User: An arginine in a loop marks this site on the target, a type II toxin-antitoxin RelE/ParE family toxin. The binder is an antibody Fv, numbered sequentially along each chain.

Target: MAIKTFRQSWLEEFWHTGKHKRAPAELEARLLRKMDMLNRAAALKDLQAPPSNRLHALRGDREGQWAISVSGSWRLCFRFQAGDIFDLELVQYH

Starting design: VH: EVQLQQSGPELVKPGASVKISCKASGYTSDDDYDNWMKQSPEKSLEWIGEIDLLDQKTTDNQKFKAKATLTVDKSSSTAYMQLKSLTSEDSAVYYCARDSTLYWGQGTSVTVSS VL: DIVLTQSPASLAVSLGQRATISCRASESSEDSEFASRQWYQQKPGQPPKVLIYAVDYLYSGVPARFSGSGSGTDFSLNIHPVEEDDIAMYFCQQYFMGLTTFGGGTKLEIK

Co-folded model of the target and the binder:
Amino acid sequence: MAIKTFRQSWLEEFWHTGKHKRAPAELEARLLRKMDMLNRAAALKDLQAPPSNRLHALRGDREGQWAISVSGSWRLCFRFQAGDIFDLELVQYH
Amino acid sequence: EVQLQQSGPELVKPGASVKISCKASGYTSDDDYDNWMKQSPEKSLEWIGEIDLLDQKTTDNQKFKAKATLTVDKSSSTAYMQLKSLTSEDSAVYYCARDSTLYWGQGTSVTVSS
Amino acid sequence: DIVLTQSPASLAVSLGQRATISCRASESSEDSEFASRQWYQQKPGQPPKVLIYAVDYLYSGVPARFSGSGSGTDFSLNIHPVEEDDIAMYFCQQYFMGLTTFGGGTKLEIK
């Protein structure tokens, strides 16, 4: 499994460089670890471990997308197609 | 080996407040949430809420929003739950749990008596 | 409001037989396949201990006679063969859309 596309260009830059001013500063290390997890997983089901990922399908305007938790209010949202990750996006939920 | 150590039993009067602590040892990940549960003798487990150990953001069960306040001390890896305006309905064992409720503390008994 | 209905509330099983505990979530079945779902065992005076996470993953150190399964809004815990050490309370639990919910519990006894 690999991350193929990003919905946010700043997130793509962050993924390649490890830093970006738009990344929440206290979450940078955790965000990189979660993105690395997405990039290395053998299958989508593997993202259910650890349980703190809280892998789930999204509904409504985001139907067809999946999310994993980065923090209490931040999620990585993505599409899963042909074994790869597409349209990766960092989203804040309130 | 991960261990969660909760503070000891509390015997308090109605109207008081109590603050329960939950300290982790042997656990080093900052990718975690501290969860709190209530278990009264005749009732099932109830989820109170959770707090992200890194950014301290909370998600609360609406039933407990006015009753419980969750905080964390990042430097000591210690989470706290404060229960206020205690009544006999609050008498229970309270648990903390981490790694999405895979690791549980030993429980803290709270008894509210007149 | 998500409700997790656990059944039966009490179960008596002979040693060596199969015990099955069921849990049903109140949300739509189409969304529920992606809820995170666990089973816990609790003995008197102890905190709950996880047996099964993510519906059917056996937690490290848990005997292979415990298993989980589920689809849609329904998931279950199986114990086969039942041993005397299995006398306990059992709880199902779900994380879904930011909320954690527990089932009402099942008391398992040996008859």
């Amino acid at each position: 499994m690999a991350i193929k596309t990003f919905r946010q260009s700043w997130l793509e830059e962050f993924w390649h460089t490890g830093k970006h001013k738009r990344a929440p500063a206290e979450l940078e290390a955790r965000l990189l670890r979660k993105m690395d997890m997405l990039n290395r997983a053998a299958a989508l089901k593997d993202l259910q471990a650890p349980p703190s990922n809280r892998l789930h399908a999204l509904r409504g305007d985001r139907e067809g997308q999946w999310a994993i938790s980065v923090s209490g209010s931040w999620r990585l949202c993505f599409r899963f197609q042909a074994g790869d990750i597409f349209d990766l996006e960092l989203v804040q939920y309130h | 080996e991960v261990q969660l150590q909760q503070s000891g039993p509390e015997l308090v009067k109605p109207g008081a407040s109590v603050k329960i602590s939950c300290k982790a040892s042997g656990y080093t990940s900052d990718d975690d949430y501290d969860n709190w549960m209530k278990q009264s003798p005749e009732k099932s487990l109830e989820w109170i809420g959770e707090i992200d150990l890194l950014d301290q953001k909370t998600t609360d069960n609406q039933k407990f929003k006015a009753k419980a306040t969750l905080t964390v001390d990042k430097s000591s890896s210690t989470a706290y739950m404060q229960l206020k305006s205690l009544t006999s309905e609050d008498s229970a064992v309270y648990y903390c749990a981490r790694d999405s409720t895979l690791y549980w503390g030993q429980g803290t008994s709270v008894t509210v008596s007149s | 409001d998500i409700v997790l209905t656990q059944s039966p509330a009490s179960l008596a099983v002979s040693l060596g037989q199969r015990a099955t505990i069921s849990c049903r979530a109140s949300e739509s079945s189409e969304d529920s396949e992606f809820a995170s779902r666990q089973w816990y065992q609790q003995k008197p005076g102890q905190p709950p201990k996880v047996l099964i996470y993510a519906v059917d993953y056996l937690y490290s150190g848990v005997p292979a006679r415990f298993s989980g399964s589920g689809s849609g809004t329904d998931f279950s815990l199986n114990i086969h063969p039942v041993e005397e050490d299995d006398i306990a309370m059992y709880f199902c639990q779900q994380y879904f859309m930011g909320l954690t919910t527990f089932g009402g519990g099942t008391k398992l006894e040996i008859k």

Advisor: All structures and binding effects here are computed and would need experimental confirmation. Binder residues are marked VH or VL; the rest are the target's.

User: The start has no reliable pose to show what VH Tyr33 in CDR-H1 touches. What does Tyr33→Arg do to binding?

Advisor: Predicted binding becomes stronger, making this the working design. The arginine hydrogen-bonds to Ser69 and rests against Ser71, which may outweigh repulsion from nearby Arg30, Lys34 and Arg54.

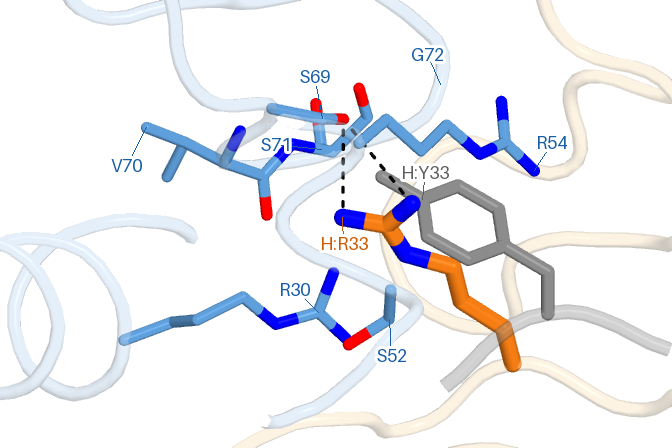
VH Tyr33→Arg near Arg54, Ser69 and Ser71, with the old side chain gray, the new orange and target residues blue. Only one of the repeated predictions is pictured each time, with dashes for its possible hydrogen bonds; a bond that most other predictions lack is treated as absent in the text.

User: VL Ser36 in CDR-L1 lies against Pro51. Does Ser36→Ala weaken or strengthen the grip?

Advisor: Neither, the predicted grip is essentially unchanged, so serine stays. Alanine makes no lasting contact, suggesting the serine contributes little.

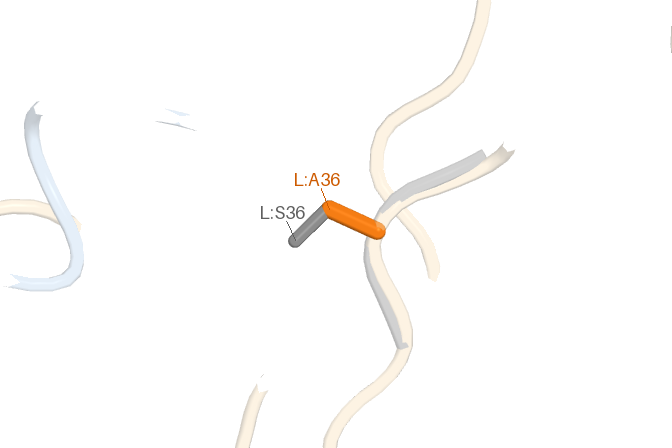
VL Ser36→Ala, with the old binder laid onto the new pose and no target residue close enough to draw.

User: VH Glu50 in CDR-H2 forms a salt bridge with Arg54. How would Glu50→Trp fare?

Advisor: Likely far worse than the working design, with no dependable pose. Tryptophan cannot pair with the charge and may crowd the arginine.

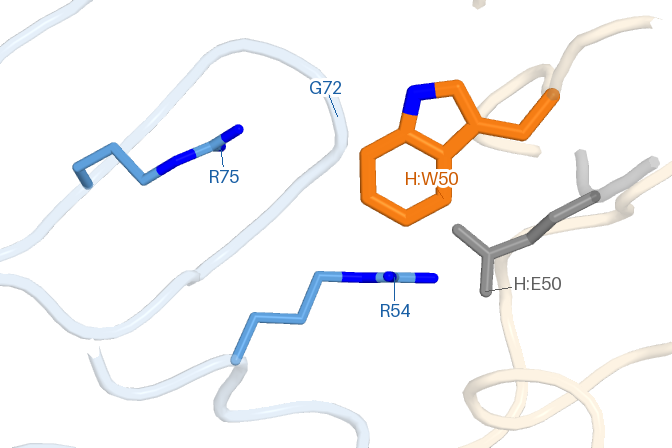
VH Glu50→Trp with Arg54, Gly72 and Arg75.

User: VL Phe34 in CDR-L1 touches His56, Ala57 and Trp66. Would Phe34→Ile mature affinity?

Advisor: No, predicted affinity stays flat, and phenylalanine remains. Isoleucine meets Ala57 and Arg59, while the VL Asp31 salt bridge to Arg59 and VL Tyr57 hydrogen bond to Asp46 disappear. The contacts don't explain why this costs nothing.

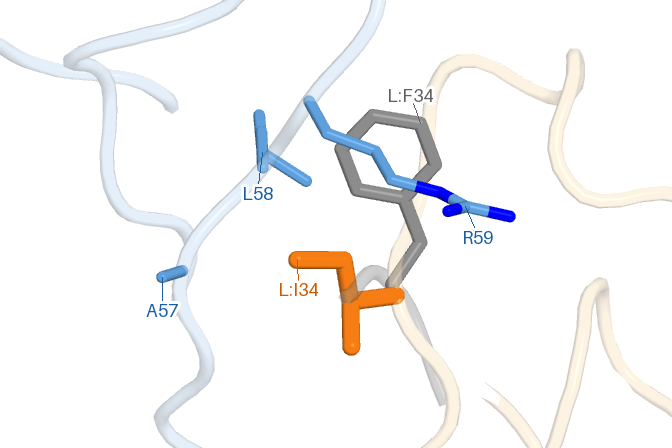
VL Phe34→Ile near Ala57, Leu58 and Arg59, with the old binder laid onto the new pose.

User: VH Asp55 in CDR-H2 hydrogen-bonds to Ser71 and Ser73 and touches Gly72. What follows from Asp55→Tyr?

Advisor: Predicted binding becomes weaker and the pose uncertain. A bulky ring probably cannot replace a compact carboxylate accepting hydrogen bonds from this loop.

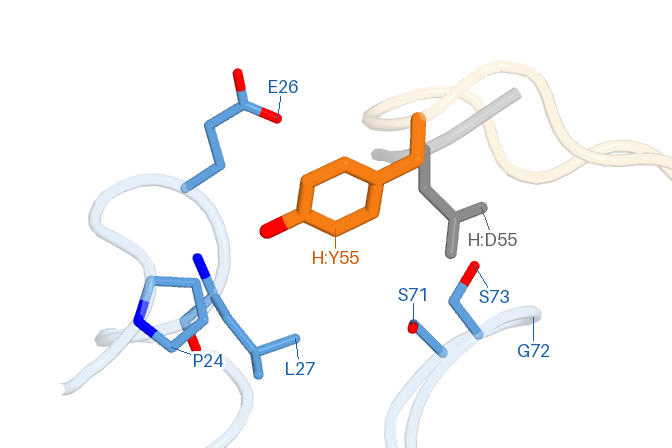
VH Asp55→Tyr near Ser71, Gly72 and Ser73, with the variant laid onto the earlier pose.

User: VH Thr59 in CDR-H2 has no stable contact. Does Thr59→Gln alter the grip?

Advisor: The modelled grip is about the same, so threonine stays. VH Lys57 gains contact with Ser73, but the glutamine itself finds no partner.

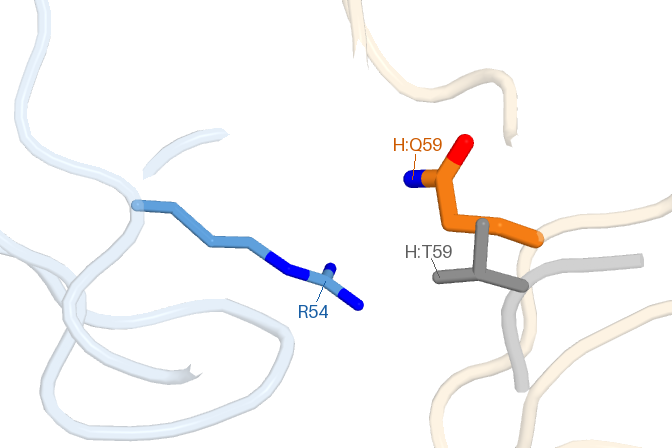
VH Thr59→Gln with Arg54.

User: VH Lys57 in CDR-H2 touches Gly72 and hydrogen-bonds to its backbone. How would Lys57→Met compare?

Advisor: Likely on par with the working design, which stands. Methionine only grazes Ser73 and His94, so the lysine's hydrogen bond seems dispensable.

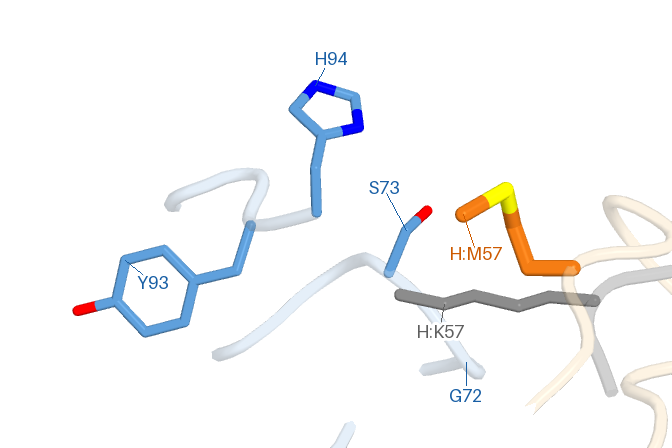
VH Lys57→Met with Gly72, Ser73 and His94.

User: VH Leu54 in CDR-H2 contacts Glu26 and Arg30, and VH Ser100 in CDR-H3 contacts Pro51. Do Leu54→Gly and Ser100→Gln together mature affinity?

Advisor: No, they erode predicted affinity and leave the pose unresolved. Glycine removes a hydrophobic side chain and glutamine may crowd Pro51; either could be responsible.

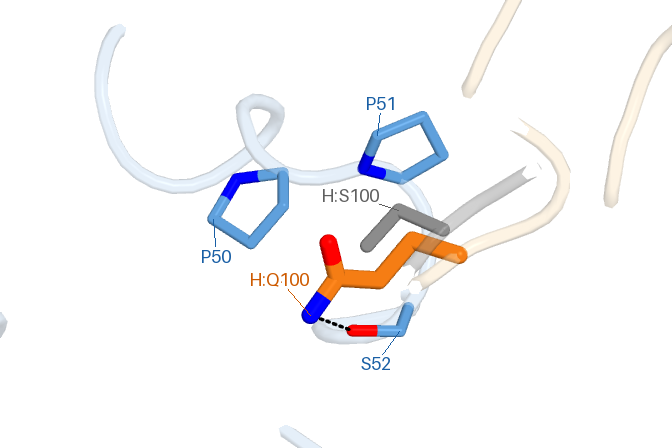
VH Ser100→Gln with Pro50, Pro51 and Ser52.

User: Back at VH Lys57, bonded to the Gly72 backbone, what does Lys57→Tyr do?

Advisor: Computed binding becomes stronger, and tyrosine joins the working design. It lies against Gly72 and Ser73, where a flat ring plausibly covers the loop better than flexible lysine or methionine.

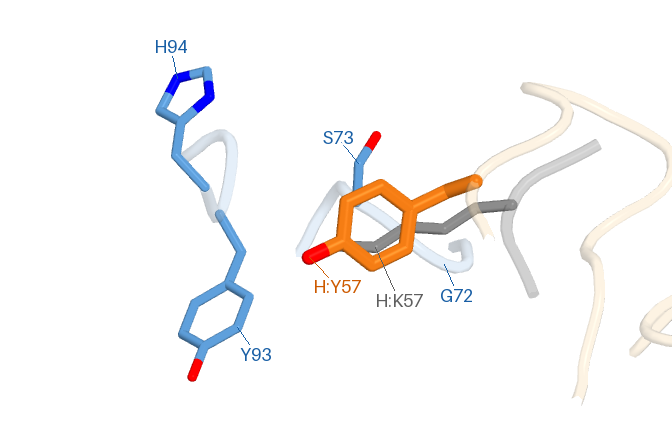
VH Lys57→Tyr with Gly72, Ser73, Tyr93 and His94.

User: VH Asp32 in CDR-H1 brushes Arg30, VL Ser36 now just brushes Pro51, and VL Met97 in CDR-L3 grazes Arg59. How do VH Asp32→Pro, VL Ser36→Leu and VL Met97→Glu together affect the grip?

Advisor: They strengthen the predicted grip, and all carry forward. Proline settles against Arg30 and leucine against Arg54, while glutamate still only grazes Arg59. VH Lys74 gains a salt bridge to Glu26, VH Arg33 meets Arg54, and VL Phe34 meets Leu44. Salt bridges from VH Asp52 to Arg30 and VL Asp31 to Arg59 are lost. Closer packing may explain the gain, but no single edit can be credited.

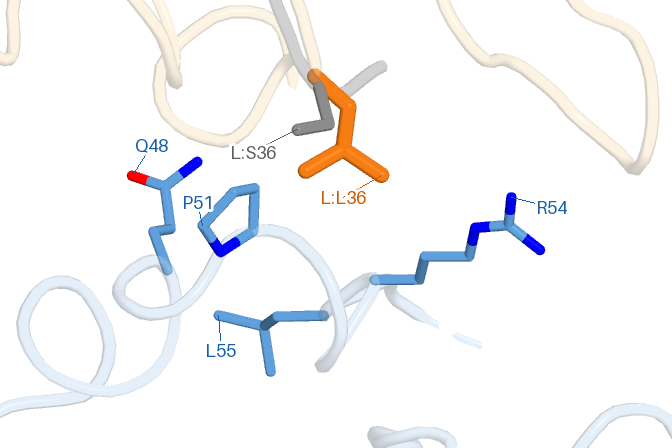
VL Ser36→Leu with Gln48, Pro51, Arg54 and Leu55.

User: VH Ser100 touches Pro51 and hydrogen-bonds to the Ser52 backbone. How would Ser100→Asp fare?

Advisor: Likely worse than the working design. Aspartate touches Pro51 and Ser52 and forms a salt bridge with Arg54, but the backbone bond goes. VH Leu102 also loses Pro51, and VL Phe34 loses Leu44 and Lys45. The new charge pair apparently cannot repay those losses.

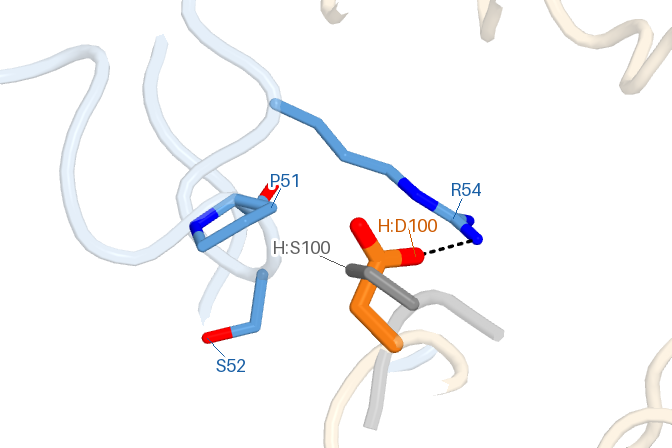
VH Ser100→Asp with Pro51, Ser52 and Arg54.

User: VH Arg33 hydrogen-bonds to Ser69 and the Ser52 backbone, and touches Gly72 and the like-charged Arg54. Is Arg33→Thr affinity-maturing?

Advisor: No, it erodes predicted affinity. Threonine merely skims Gly72. It removes the like charge but is probably too short to reach either serine.

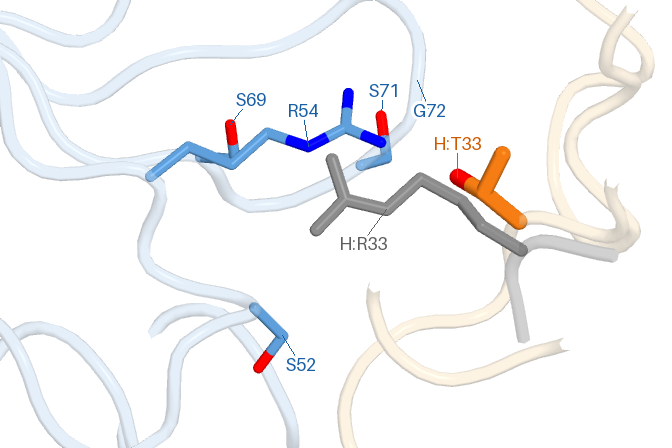
VH Arg33→Thr with Ser52, Arg54, Ser69 and Gly72.

User: VH Tyr57 covers Gly72, Ser73 and His94. What is the consequence of Tyr57→Glu?

Advisor: Modelled binding becomes weaker. Glutamate makes only faint contact with Ser73 and His94. VH Arg33 gains a bond to the Ser71 backbone and VL Leu36 reaches Pro51, while VL Phe34 loses Leu44. Losing the ring's broad surface is the likely cost.

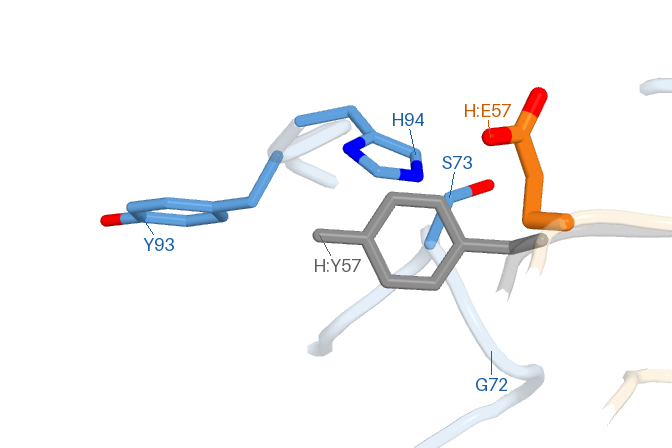
VH Tyr57→Glu with Gly72, Ser73 and His94.

User: In CDR-L1, VL Glu30 has no lasting contact and VL Leu36 rests on Arg54. Do Glu30→Asp and Leu36→Asn together weaken or strengthen the grip?

Advisor: They strengthen the computed grip, and both enter the working design. Aspartate stays clear of the target, and asparagine only brushes Pro51 and Arg54. The contacts explain neither the gain nor which edit supplies it.

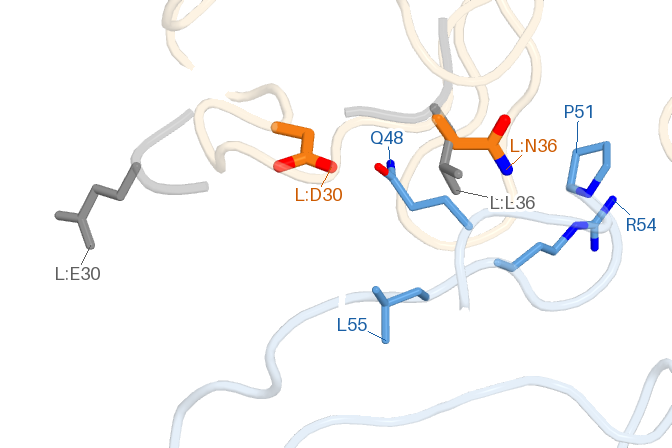
VL Leu36→Asn and Glu30→Asp with Gln48, Pro51, Arg54 and Leu55.

User: VH Arg33 bonds to Ser52 and Ser69, VH Leu54 skims Glu26, Leu27 and Arg30, and VL Ala54 in CDR-L2 touches Gln48. How would VH Arg33→Leu, VH Leu54→Arg and VL Ala54→Gln fare together?

Advisor: Likely far worse than the working design, with no trustworthy pose. Leucine cannot make those hydrogen bonds, the new arginine may repel Arg30, and glutamine may crowd Gln48. Their shares cannot be separated.

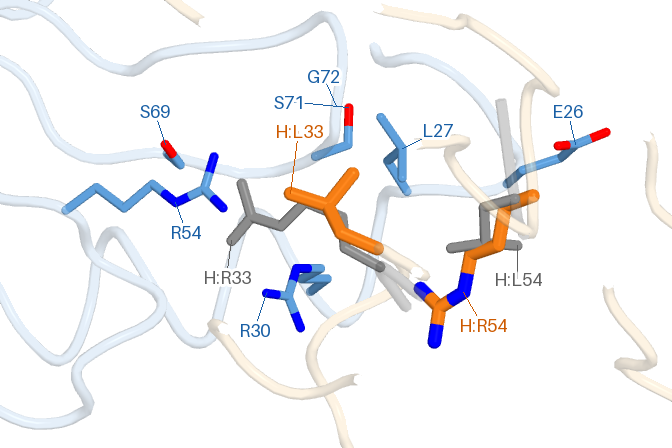
VH Arg33→Leu and Leu54→Arg with Glu26, Arg30, Arg54 and Ser69.

User: VL Phe34 now sits among Leu44, Lys45, Gln48, Leu55 and Trp66, its backbone hydrogen-bonded to Gln48. Would Phe34→Tyr mature affinity?

Advisor: No, predicted affinity stays flat, so phenylalanine remains. Tyrosine keeps the same contacts, and its hydroxyl appears to add nothing.

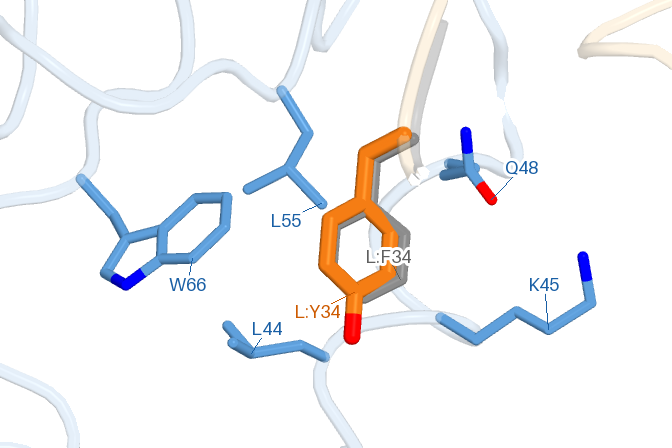
VL Phe34→Tyr with Leu44, Lys45, Gln48, Leu55 and Trp66.

User: Which design is best overall?

Advisor: The one carrying VH Asp32→Pro, Tyr33→Arg and Lys57→Tyr with VL Glu30→Asp, Ser36→Asn and Met97→Glu. It is predicted to bind far better than the start, with moderate confidence in its interface.

Final design: VH: EVQLQQSGPELVKPGASVKISCKASGYTSDDPRDNWMKQSPEKSLEWIGEIDLLDQYTTDNQKFKAKATLTVDKSSSTAYMQLKSLTSEDSAVYYCARDSTLYWGQGTSVTVSS VL: DIVLTQSPASLAVSLGQRATISCRASESSDDSEFANRQWYQQKPGQPPKVLIYAVDYLYSGVPARFSGSGSGTDFSLNIHPVEEDDIAMYFCQQYFEGLTTFGGGTKLEIK

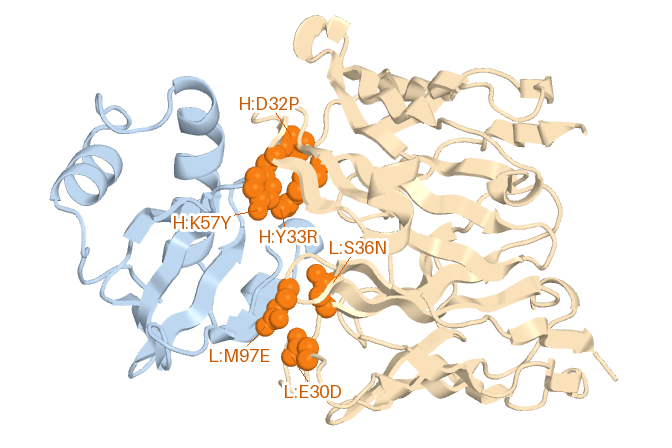
The final complex, with the target pale blue, the binder pale orange and side chains differing from the start as orange spheres.

User: What does this target want from a binder?

Advisor: The predictions favor an acid at VH 50 to pair with Arg54, and arginine at VH 33 to reach Ser52 and Ser69. Along the loop from Ser71 to Ser73, they favor aspartate at VH 55 for hydrogen bonds and an aromatic ring at VH 57. Beside Pro51 and Ser52, they favor a small, neutral serine at VH 100.

VL 34 tolerates each large hydrophobic residue tried. The model also shows VH Asp30 pairing with Arg33, VH Lys74 with Glu26 and VL Asp56 with Lys45, and VL Tyr95 bonding to Arg54, though no edit tests these directly.

The predictions argue against bulky rings replacing the acids at VH 50 and 55, a short side chain at VH 33, and acids at VH 57 or 100, even on this arginine-rich surface.